Engineer: What is the target?

Analyst: A minor tail protein from Pipefishvirus, or possibly one domain of it. The site is a helical stretch with neighbouring strands and loops. Nothing here is measured: every structure and outcome is a computed prediction.

Engineer: The target sequence is MTAFREALADHVSGRLAFGWMRPERSMTVEAREISGIDVTWSEGDQGTSDYGDEYTHLPELTVTVSLTDGTRVHADPGWCIENLLRQACGLEVNP

The starting binder, a 75-residue minibinder with three helices, is SLKAVLKTIKFLNSKIEALKNAIKLGDKKAMDRTIKQIAKGYNKLKEAARKDPKFLKDFLDITAQLIQVARDAMQ

Structure prediction before any mutation:
Amino acid sequence: MTAFREALADHVSGRLAFGWMRPERSMTVEAREISGIDVTWSEGDQGTSDYGDEYTHLPELTVTVSLTDGTRVHADPGWCIENLLRQACGLEVNP
Amino acid sequence: SLKAVLKTIKFLNSKIEALKNAIKLGDKKAMDRTIKQIAKGYNKLKEAARKDPKFLKDFLDITAQLIQVARDAMQ
Repeated sequence: MTAFREALADHVSGRLAFGWMRPERSMTVEAREISGIDVTWSEGDQGTSDYGDEYTHLPELTVTVSLTDGTRVHADPGWCIENLLRQACGLEVNP
Repeated sequence: SLKAVLKTIKFLNSKIEALKNAIKLGDKKAMDRTIKQIAKGYNKLKEAARKDPKFLKDFLDITAQLIQVARDAMQ
């Protein structure tokens, strides 16, 4: 995981998009605005909401980016890996 | 299923080698196509590891290989 984290930190451009829960939203940050990158395995969970709605949270491998202002965002590892490879190959990053 | 996951890993290993070759040749179109194929297989392996932790090591090993390909390409 350390190599993955270091590679993301070294090659995050102003075009790196981060989605939280739903990758419909993205934000672009400068590399200097990033204070940390963590890769975590999250166990799944199941339950019932206070309103009786059933929910399921599948196990997930997530990338968490911390910014210097204390903001934390979650990014999809598939999106991060694809765009890391594209950036390394001199291709346009996908939004 | 175990067979489907092993097939995905074999696919990813093949495409990693194809990407390395496309990088050596400077073939931007081949790079683009191969990265798209890797992304699809990677997401399949990610979903398999989410459903069954015994595939987590395989997922992380592929992740490390892809990061290394990216680091090597930047040199």

What does D32E+M74A do? Binder D32 forms a salt bridge with target R86, and M74 rests on target A88.

Analyst: Predicted affinity is about the same, so the starting binder remains the parent sequence, the best so far, on which each design is built. E32 keeps the bridge and reaches target L91, while A74 only grazes A88. Either acid apparently suits R86.

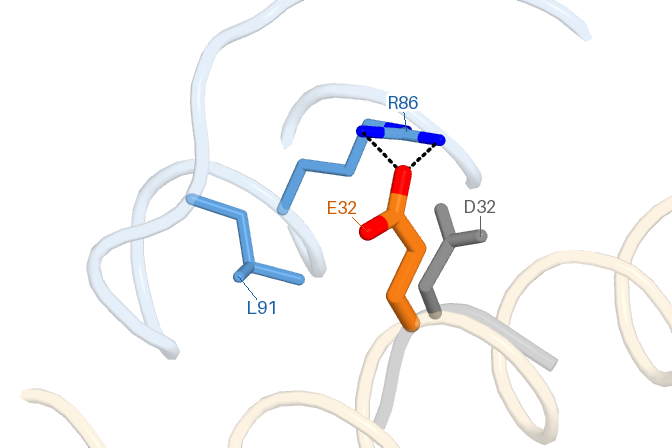
D32E beside target R86 and L91, with the old side chain gray, the new one orange and target residues blue. Dashes in these pictures mark polar contacts in a single prediction; the text follows the consensus of the predictions, so the two can differ.

Engineer: And I23E+R50K? I23 lies against target C89, while R50 touches target W41 and L58 and hydrogen-bonds to the P59 backbone.

Analyst: It is predicted to bind about as tightly. E23 scarcely meets C89, and K50 lies on target W41 and L61 without the hydrogen bond, suggesting neither original interaction is essential.

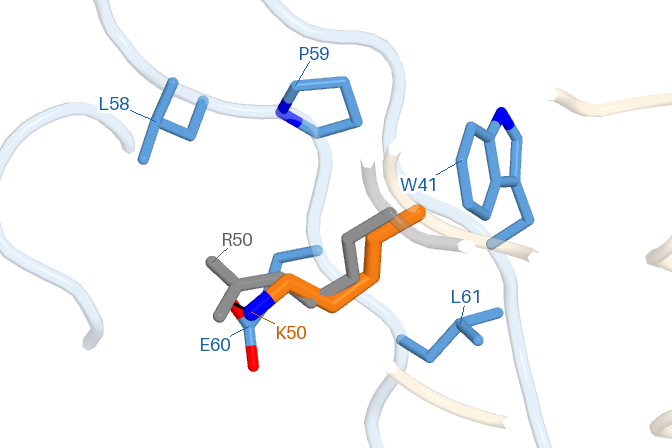
R50K with target W41, L58, P59, E60 and L61.

Engineer: In A49I+A70D, A49 starts out brushing target W41, and A70 sits on target L84.

Analyst: That is a poorer predicted binder. I49 packs against W41, D70 meets target L84 and A88, and binder R50 loses its backbone hydrogen bond. Putting a charge against nonpolar side chains may be costly, though I49 could also contribute.

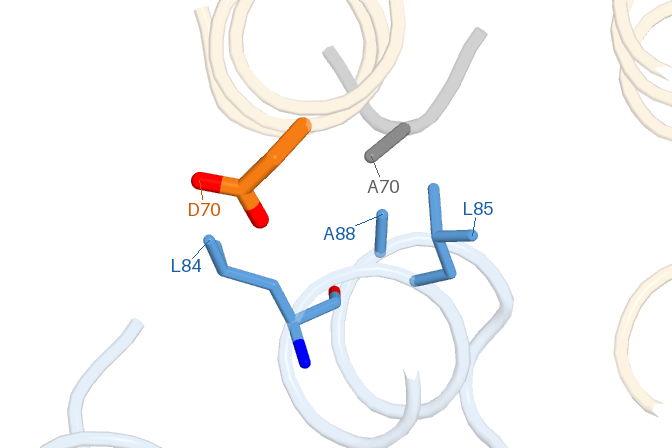
A70D with target L84, L85 and A88.

Engineer: What about I35V+A39M? I35 spans target L85, R86 and C89, and A39 touches target E82.

Analyst: Affinity is expected to change little. V35 retains only L85, while M39 covers target G78, I81 and E82. The longer methionine might offset the smaller valine.

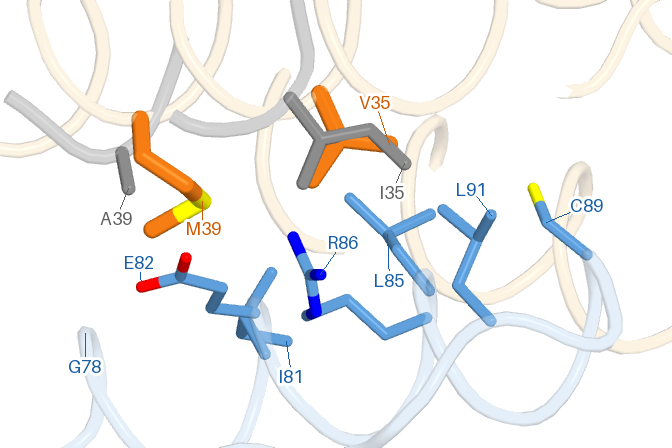
I35V+A39M with target G78, I81, E82, L85, R86 and C89.

Engineer: L56M+R71I? L56 leans on target W41, and R71 skims target E6, A7 and D10.

Analyst: The prediction is essentially unchanged. M56 supplies similar nonpolar contact with W41, and I71 has no steady partner. The arginine probably adds little despite the nearby acids.

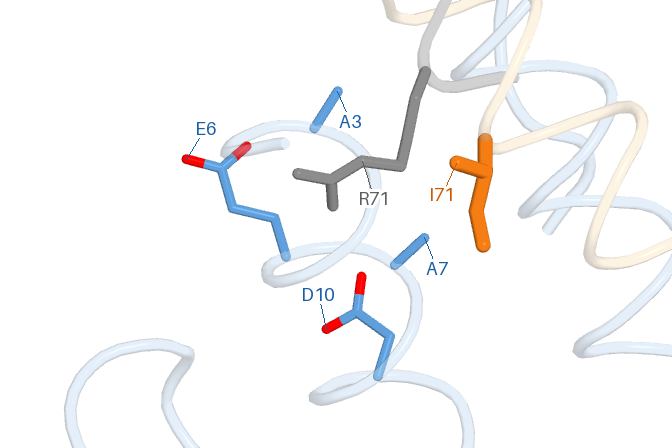
R71I with target A3, E6, A7 and D10.

Engineer: How does L19N+M74T fare? L19 contacts target L85, and M74 contacts target A88.

Analyst: It is a comparable predicted binder. N19 only grazes target L85 and C89, while T74 touches target H11 and A88. Both positions seem to accept smaller, polar residues.

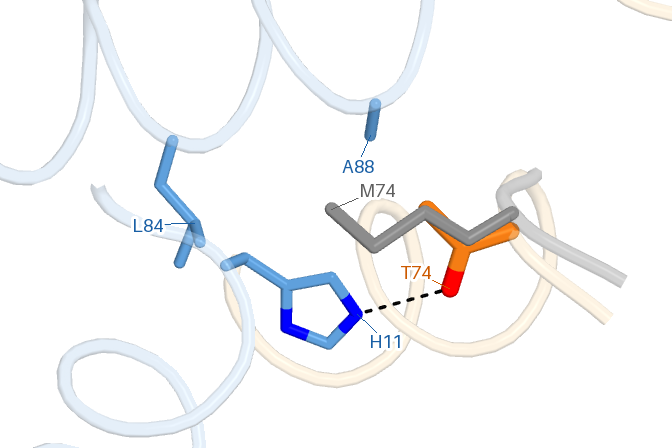
M74T with target H11, L84 and A88.

Engineer: Take L56W+F59Y, where L56 meets target W41 and F59 meets target L61.

Analyst: Predicted binding holds about level. Each new ring keeps the old partner, so the extra bulk appears to fit without adding much.

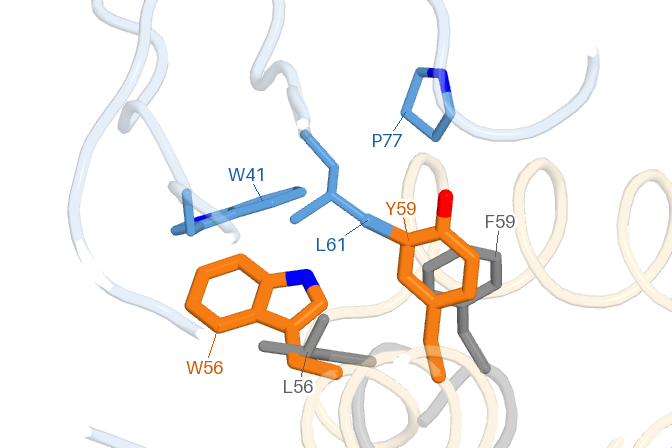
L56W+F59Y with target W41, L61 and P77.

Engineer: And I35R+L56Y? I35 sits against target L85, R86 and C89, and L56 against target W41.

Analyst: This is predicted to bind far more weakly, with no reliable placement on the target. Since position 56 accepts tryptophan, I suspect R35, which would bring a long, positive side chain up against R86. The pair doesn't isolate it, though.

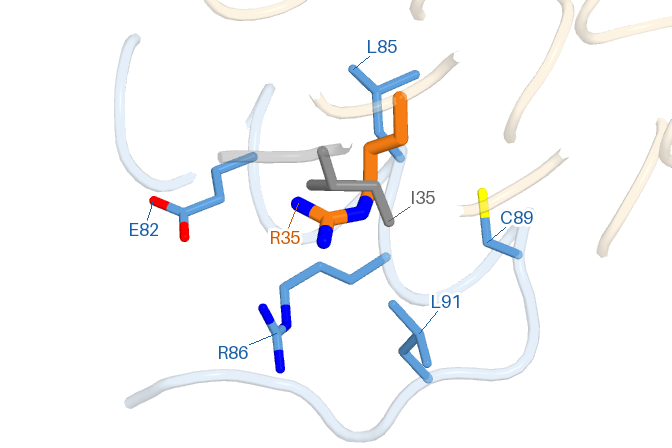
I35R with target E82, L85, R86, C89 and L91.

Engineer: What of I67L+A73T? I67 touches target I81, and A73 touches target A88.

Analyst: No real change in affinity is expected. L67 stays on I81, and T73 keeps A88 while adding target C89. Such modest changes in shape seem easily accommodated.

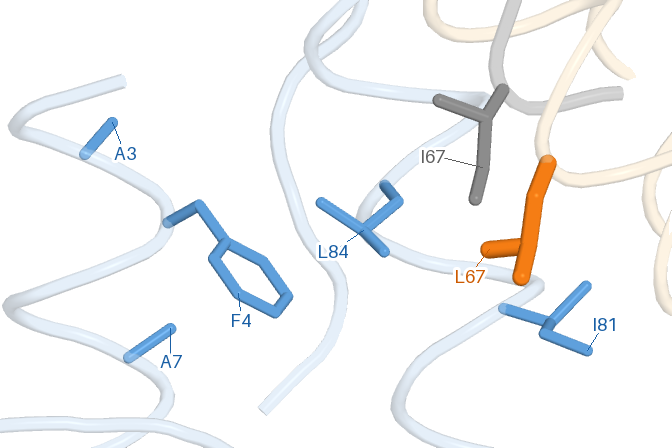
I67L with target A3, F4, A7, I81 and L84.

Engineer: R50I+L66F changes R50, which contacts target W41, L58 and the P59 backbone, and L66, which rests on target I81.

Analyst: The design is predicted to bind much like the parent sequence. I50 lies on target P59 and L61, and F66 spans target I81 and L85. Nonpolar packing may make up for the lost hydrogen bond.

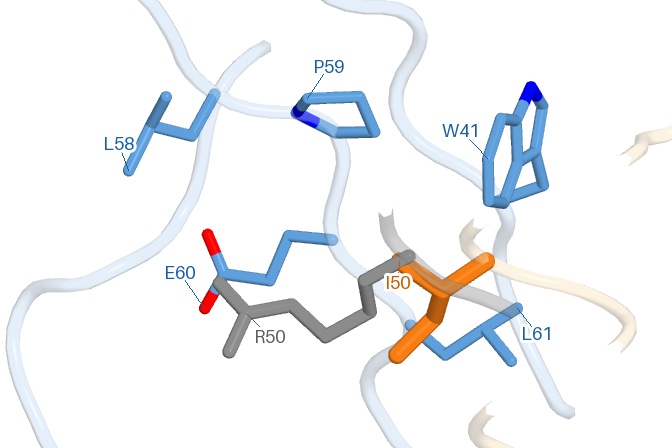
R50I with target W41, L58, P59, E60 and L61.

Engineer: What happens with I35V+L66I? I35 covers target L85, R86 and C89, and L66 meets target I81.

Analyst: Predicted affinity barely moves. V35 keeps just L85, which binder I38 now touches too, and I66 meets both I81 and L85. Valine is thus tolerated with two different accompanying substitutions, perhaps because it stays compact and nonpolar.

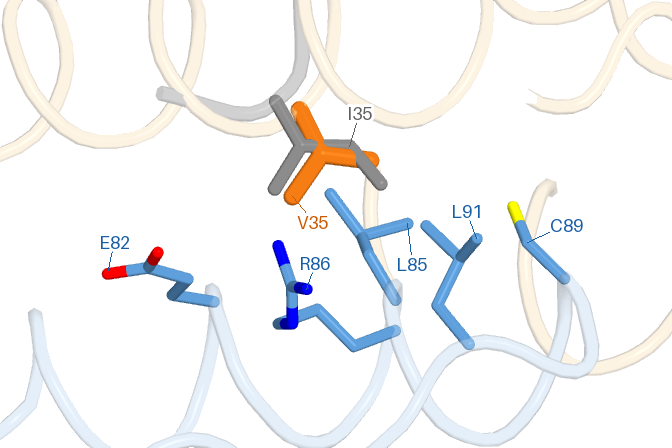
I35V with target E82, L85, R86, C89 and L91.

Engineer: And I35Y+R71K? I35 has those same partners, and R71 lightly touches target E6, A7 and D10.

Analyst: It is a far poorer predicted binder, and its position on the target is uncertain. K71 is conservative, and even isoleucine is tolerated there, so the likelier cause is a tyrosine too bulky for position 35.

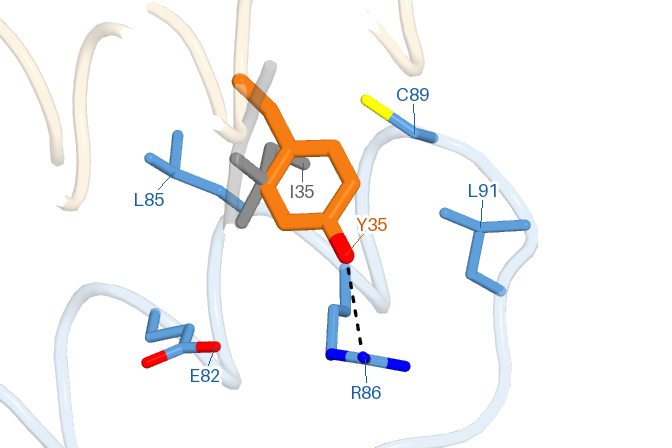
I35Y with target E82, L85, R86, C89 and L91.

Engineer: In A39Q+F59A, the original A39 contacts target E82, and F59 contacts target L61.

Analyst: Predicted binding is about as strong, although the binder shifts. Q39 stays on E82, and A59 has no stable contact. Binder I35 loses target C89, and binder R50 loses its hydrogen bond. The contacts don't explain why these losses cost so little.

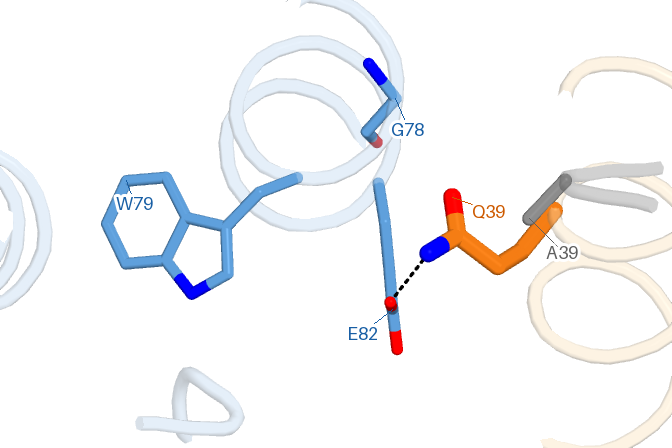
A39Q with target G78, W79 and E82.

Engineer: A39I+I67T? A39 lies on target E82, and I67 on target I81.

Analyst: Here the expected affinity is similar to that of the parent sequence. I39 touches both I81 and E82, and T67 meets target L84 instead. Position 39 seems to have room for varied side chains.

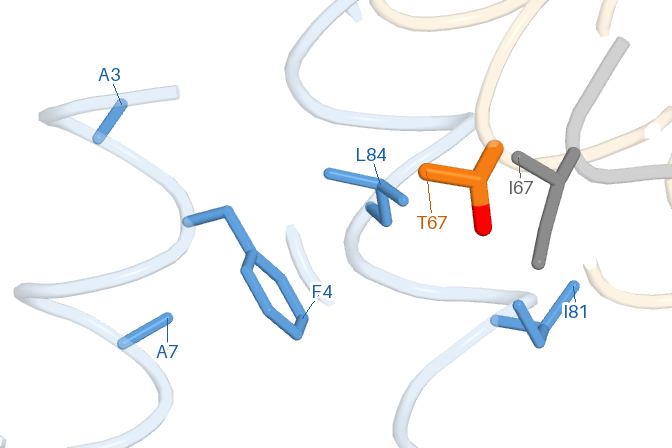
I67T with target A3, F4, A7, I81 and L84.

Engineer: How about I35N+A73W? I35 packs against target L85, R86 and C89, and A73 against target A88.

Analyst: The pair is expected to reduce affinity sharply, and no dependable bound arrangement emerges. Asparagine may be too polar for the L85 and C89 surface, tryptophan may crowd A88, or both.

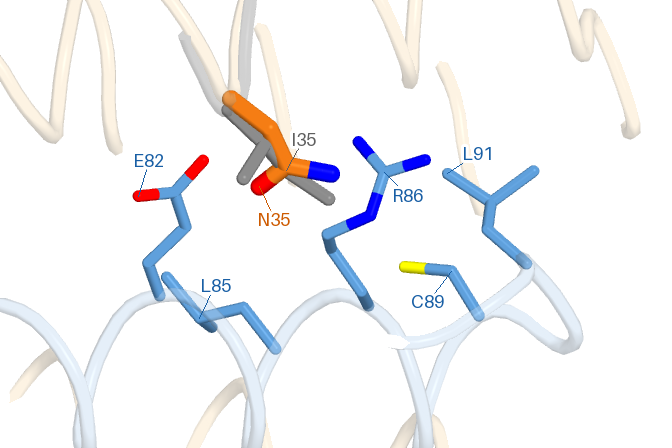
I35N, laid onto the earlier design's pose, with target E82, L85, R86, C89 and L91.

Engineer: What does K46H+L56K do? K46 forms a salt bridge with target D76, and L56 rests on target W41.

Analyst: It is predicted to bind more tightly and becomes the parent sequence. H46 gives up the bridge but packs against target L61 and hydrogen-bonds to its backbone. K56 keeps W41 and adds a salt bridge to target E43, while binder F59 also reaches W41. Lysine plausibly suits this spot because its carbon chain can lie on the ring while its charged tip meets the acid. Either substitution, or both, could supply the gain.

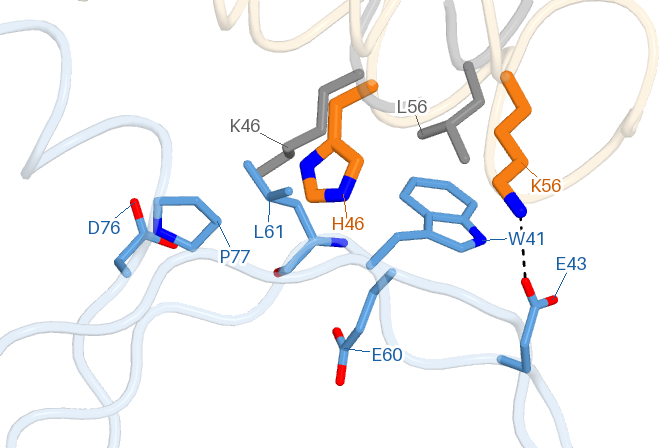
K46H+L56K with target W41, E43, E60, L61, D76 and P77.

Engineer: And K51Q+I67T? In this parent sequence, K51 just brushes target L58, and I67 grazes target I81 and L84.

Analyst: They are expected to enhance affinity, and both carry forward into the new parent sequence. Q51 still only brushes L58, and T67 only I81, so the contacts offer no explanation. I67T also appears in the roughly neutral pair with A39I, and I can't credit either substitution alone.

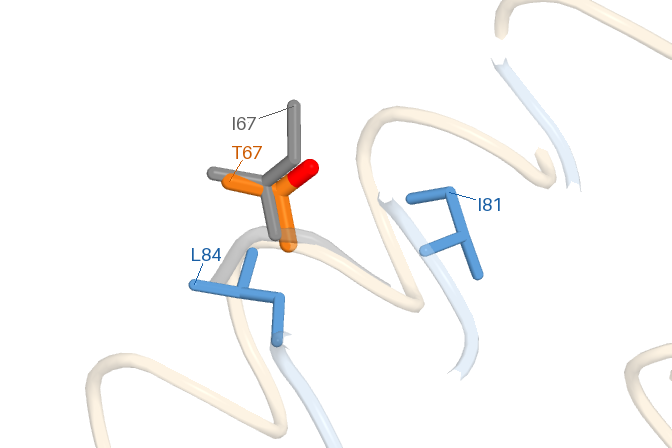
I67T with target I81 and L84.

Engineer: What about D32Y+F59W? D32 pairs with target R86, and F59 now lies on target W41 and L61.

Analyst: That design is predicted to bind much more weakly. Y32 touches R86 and target L91 and hydrogen-bonds to the target E92 backbone, but the salt bridge is gone. W59 keeps both partners, while binder K28 loses its hydrogen bond to the target C89 backbone. Losing those polar links may outweigh the new contacts, though tryptophan's bulk could also matter.

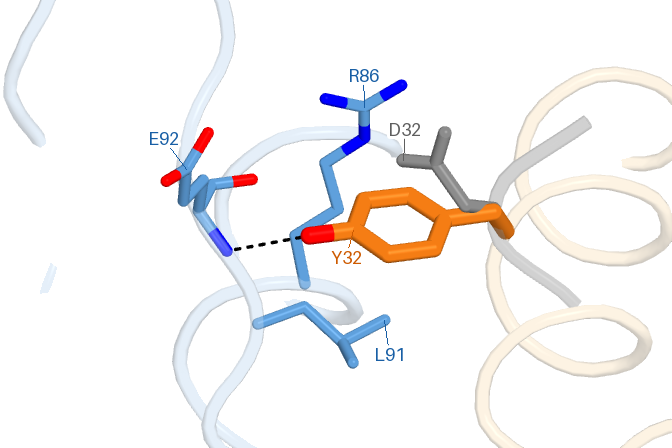
D32Y with target R86, L91 and E92.

Engineer: And K28I+K56L? K28 hydrogen-bonds to the target C89 backbone and touches L91, while K56 meets target W41 and pairs with E43.

Analyst: A large drop in affinity is predicted. I28 keeps only L91, and L56 lies on W41 and target L61. Neither side chain can make the lysine's polar interaction, which probably explains the drop, but their shares can't be separated.

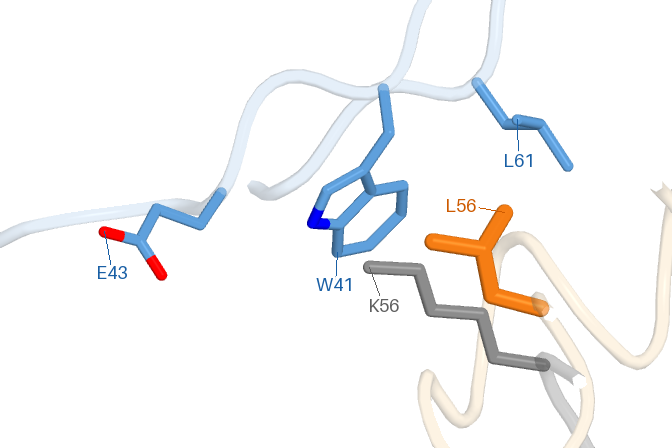
K56L with target W41, E43 and L61.

Engineer: Which design is best overall?

Analyst: The one carrying K46H+K51Q+L56K+I67T. It is a far better predicted binder than the start, with a confidently modelled interface.

Its sequence is SLKAVLKTIKFLNSKIEALKNAIKLGDKKAMDRTIKQIAKGYNKLHEAARQDPKFKKDFLDITAQLTQVARDAMQ

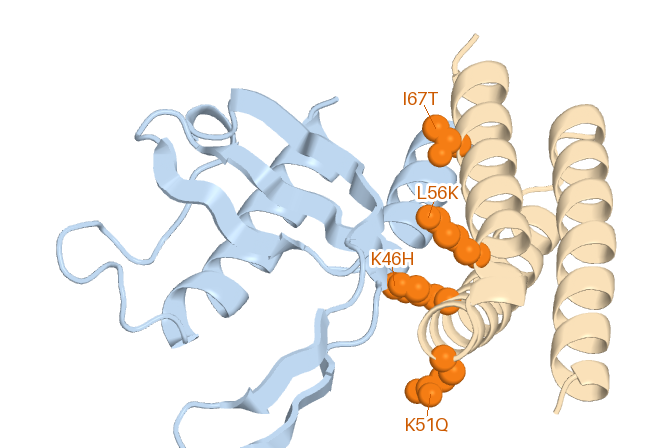
The whole final complex, with the target pale blue, the binder pale orange and side chains that differ from the start as orange spheres.

Engineer: So what does this target want from a binder?

Analyst: The predictions favor nonpolar packing along the target helix, with polar links on either side. Binder position 35, against target L85, R86 and C89, suits isoleucine or valine. Binder Y42, L66, V69, A70 and A73 cover the helical face from target P77 to A88.

On one side, they favor an acid at binder position 32 for target R86, and lysine at 28 for the C89 backbone. On the other, they favor histidine at binder position 46 for the target L61 backbone, together with lysine at 56 for target W41 and E43. Binder positions 39, 50, 71 and 74 appear more permissive.

What to avoid is less certain, because the substitutions come in pairs. The predictions argue against arginine, tyrosine or asparagine at binder position 35, aspartate at 70, tryptophan at 73, and trading the charged residues at 28, 32 and 56 for nonpolar or aromatic ones.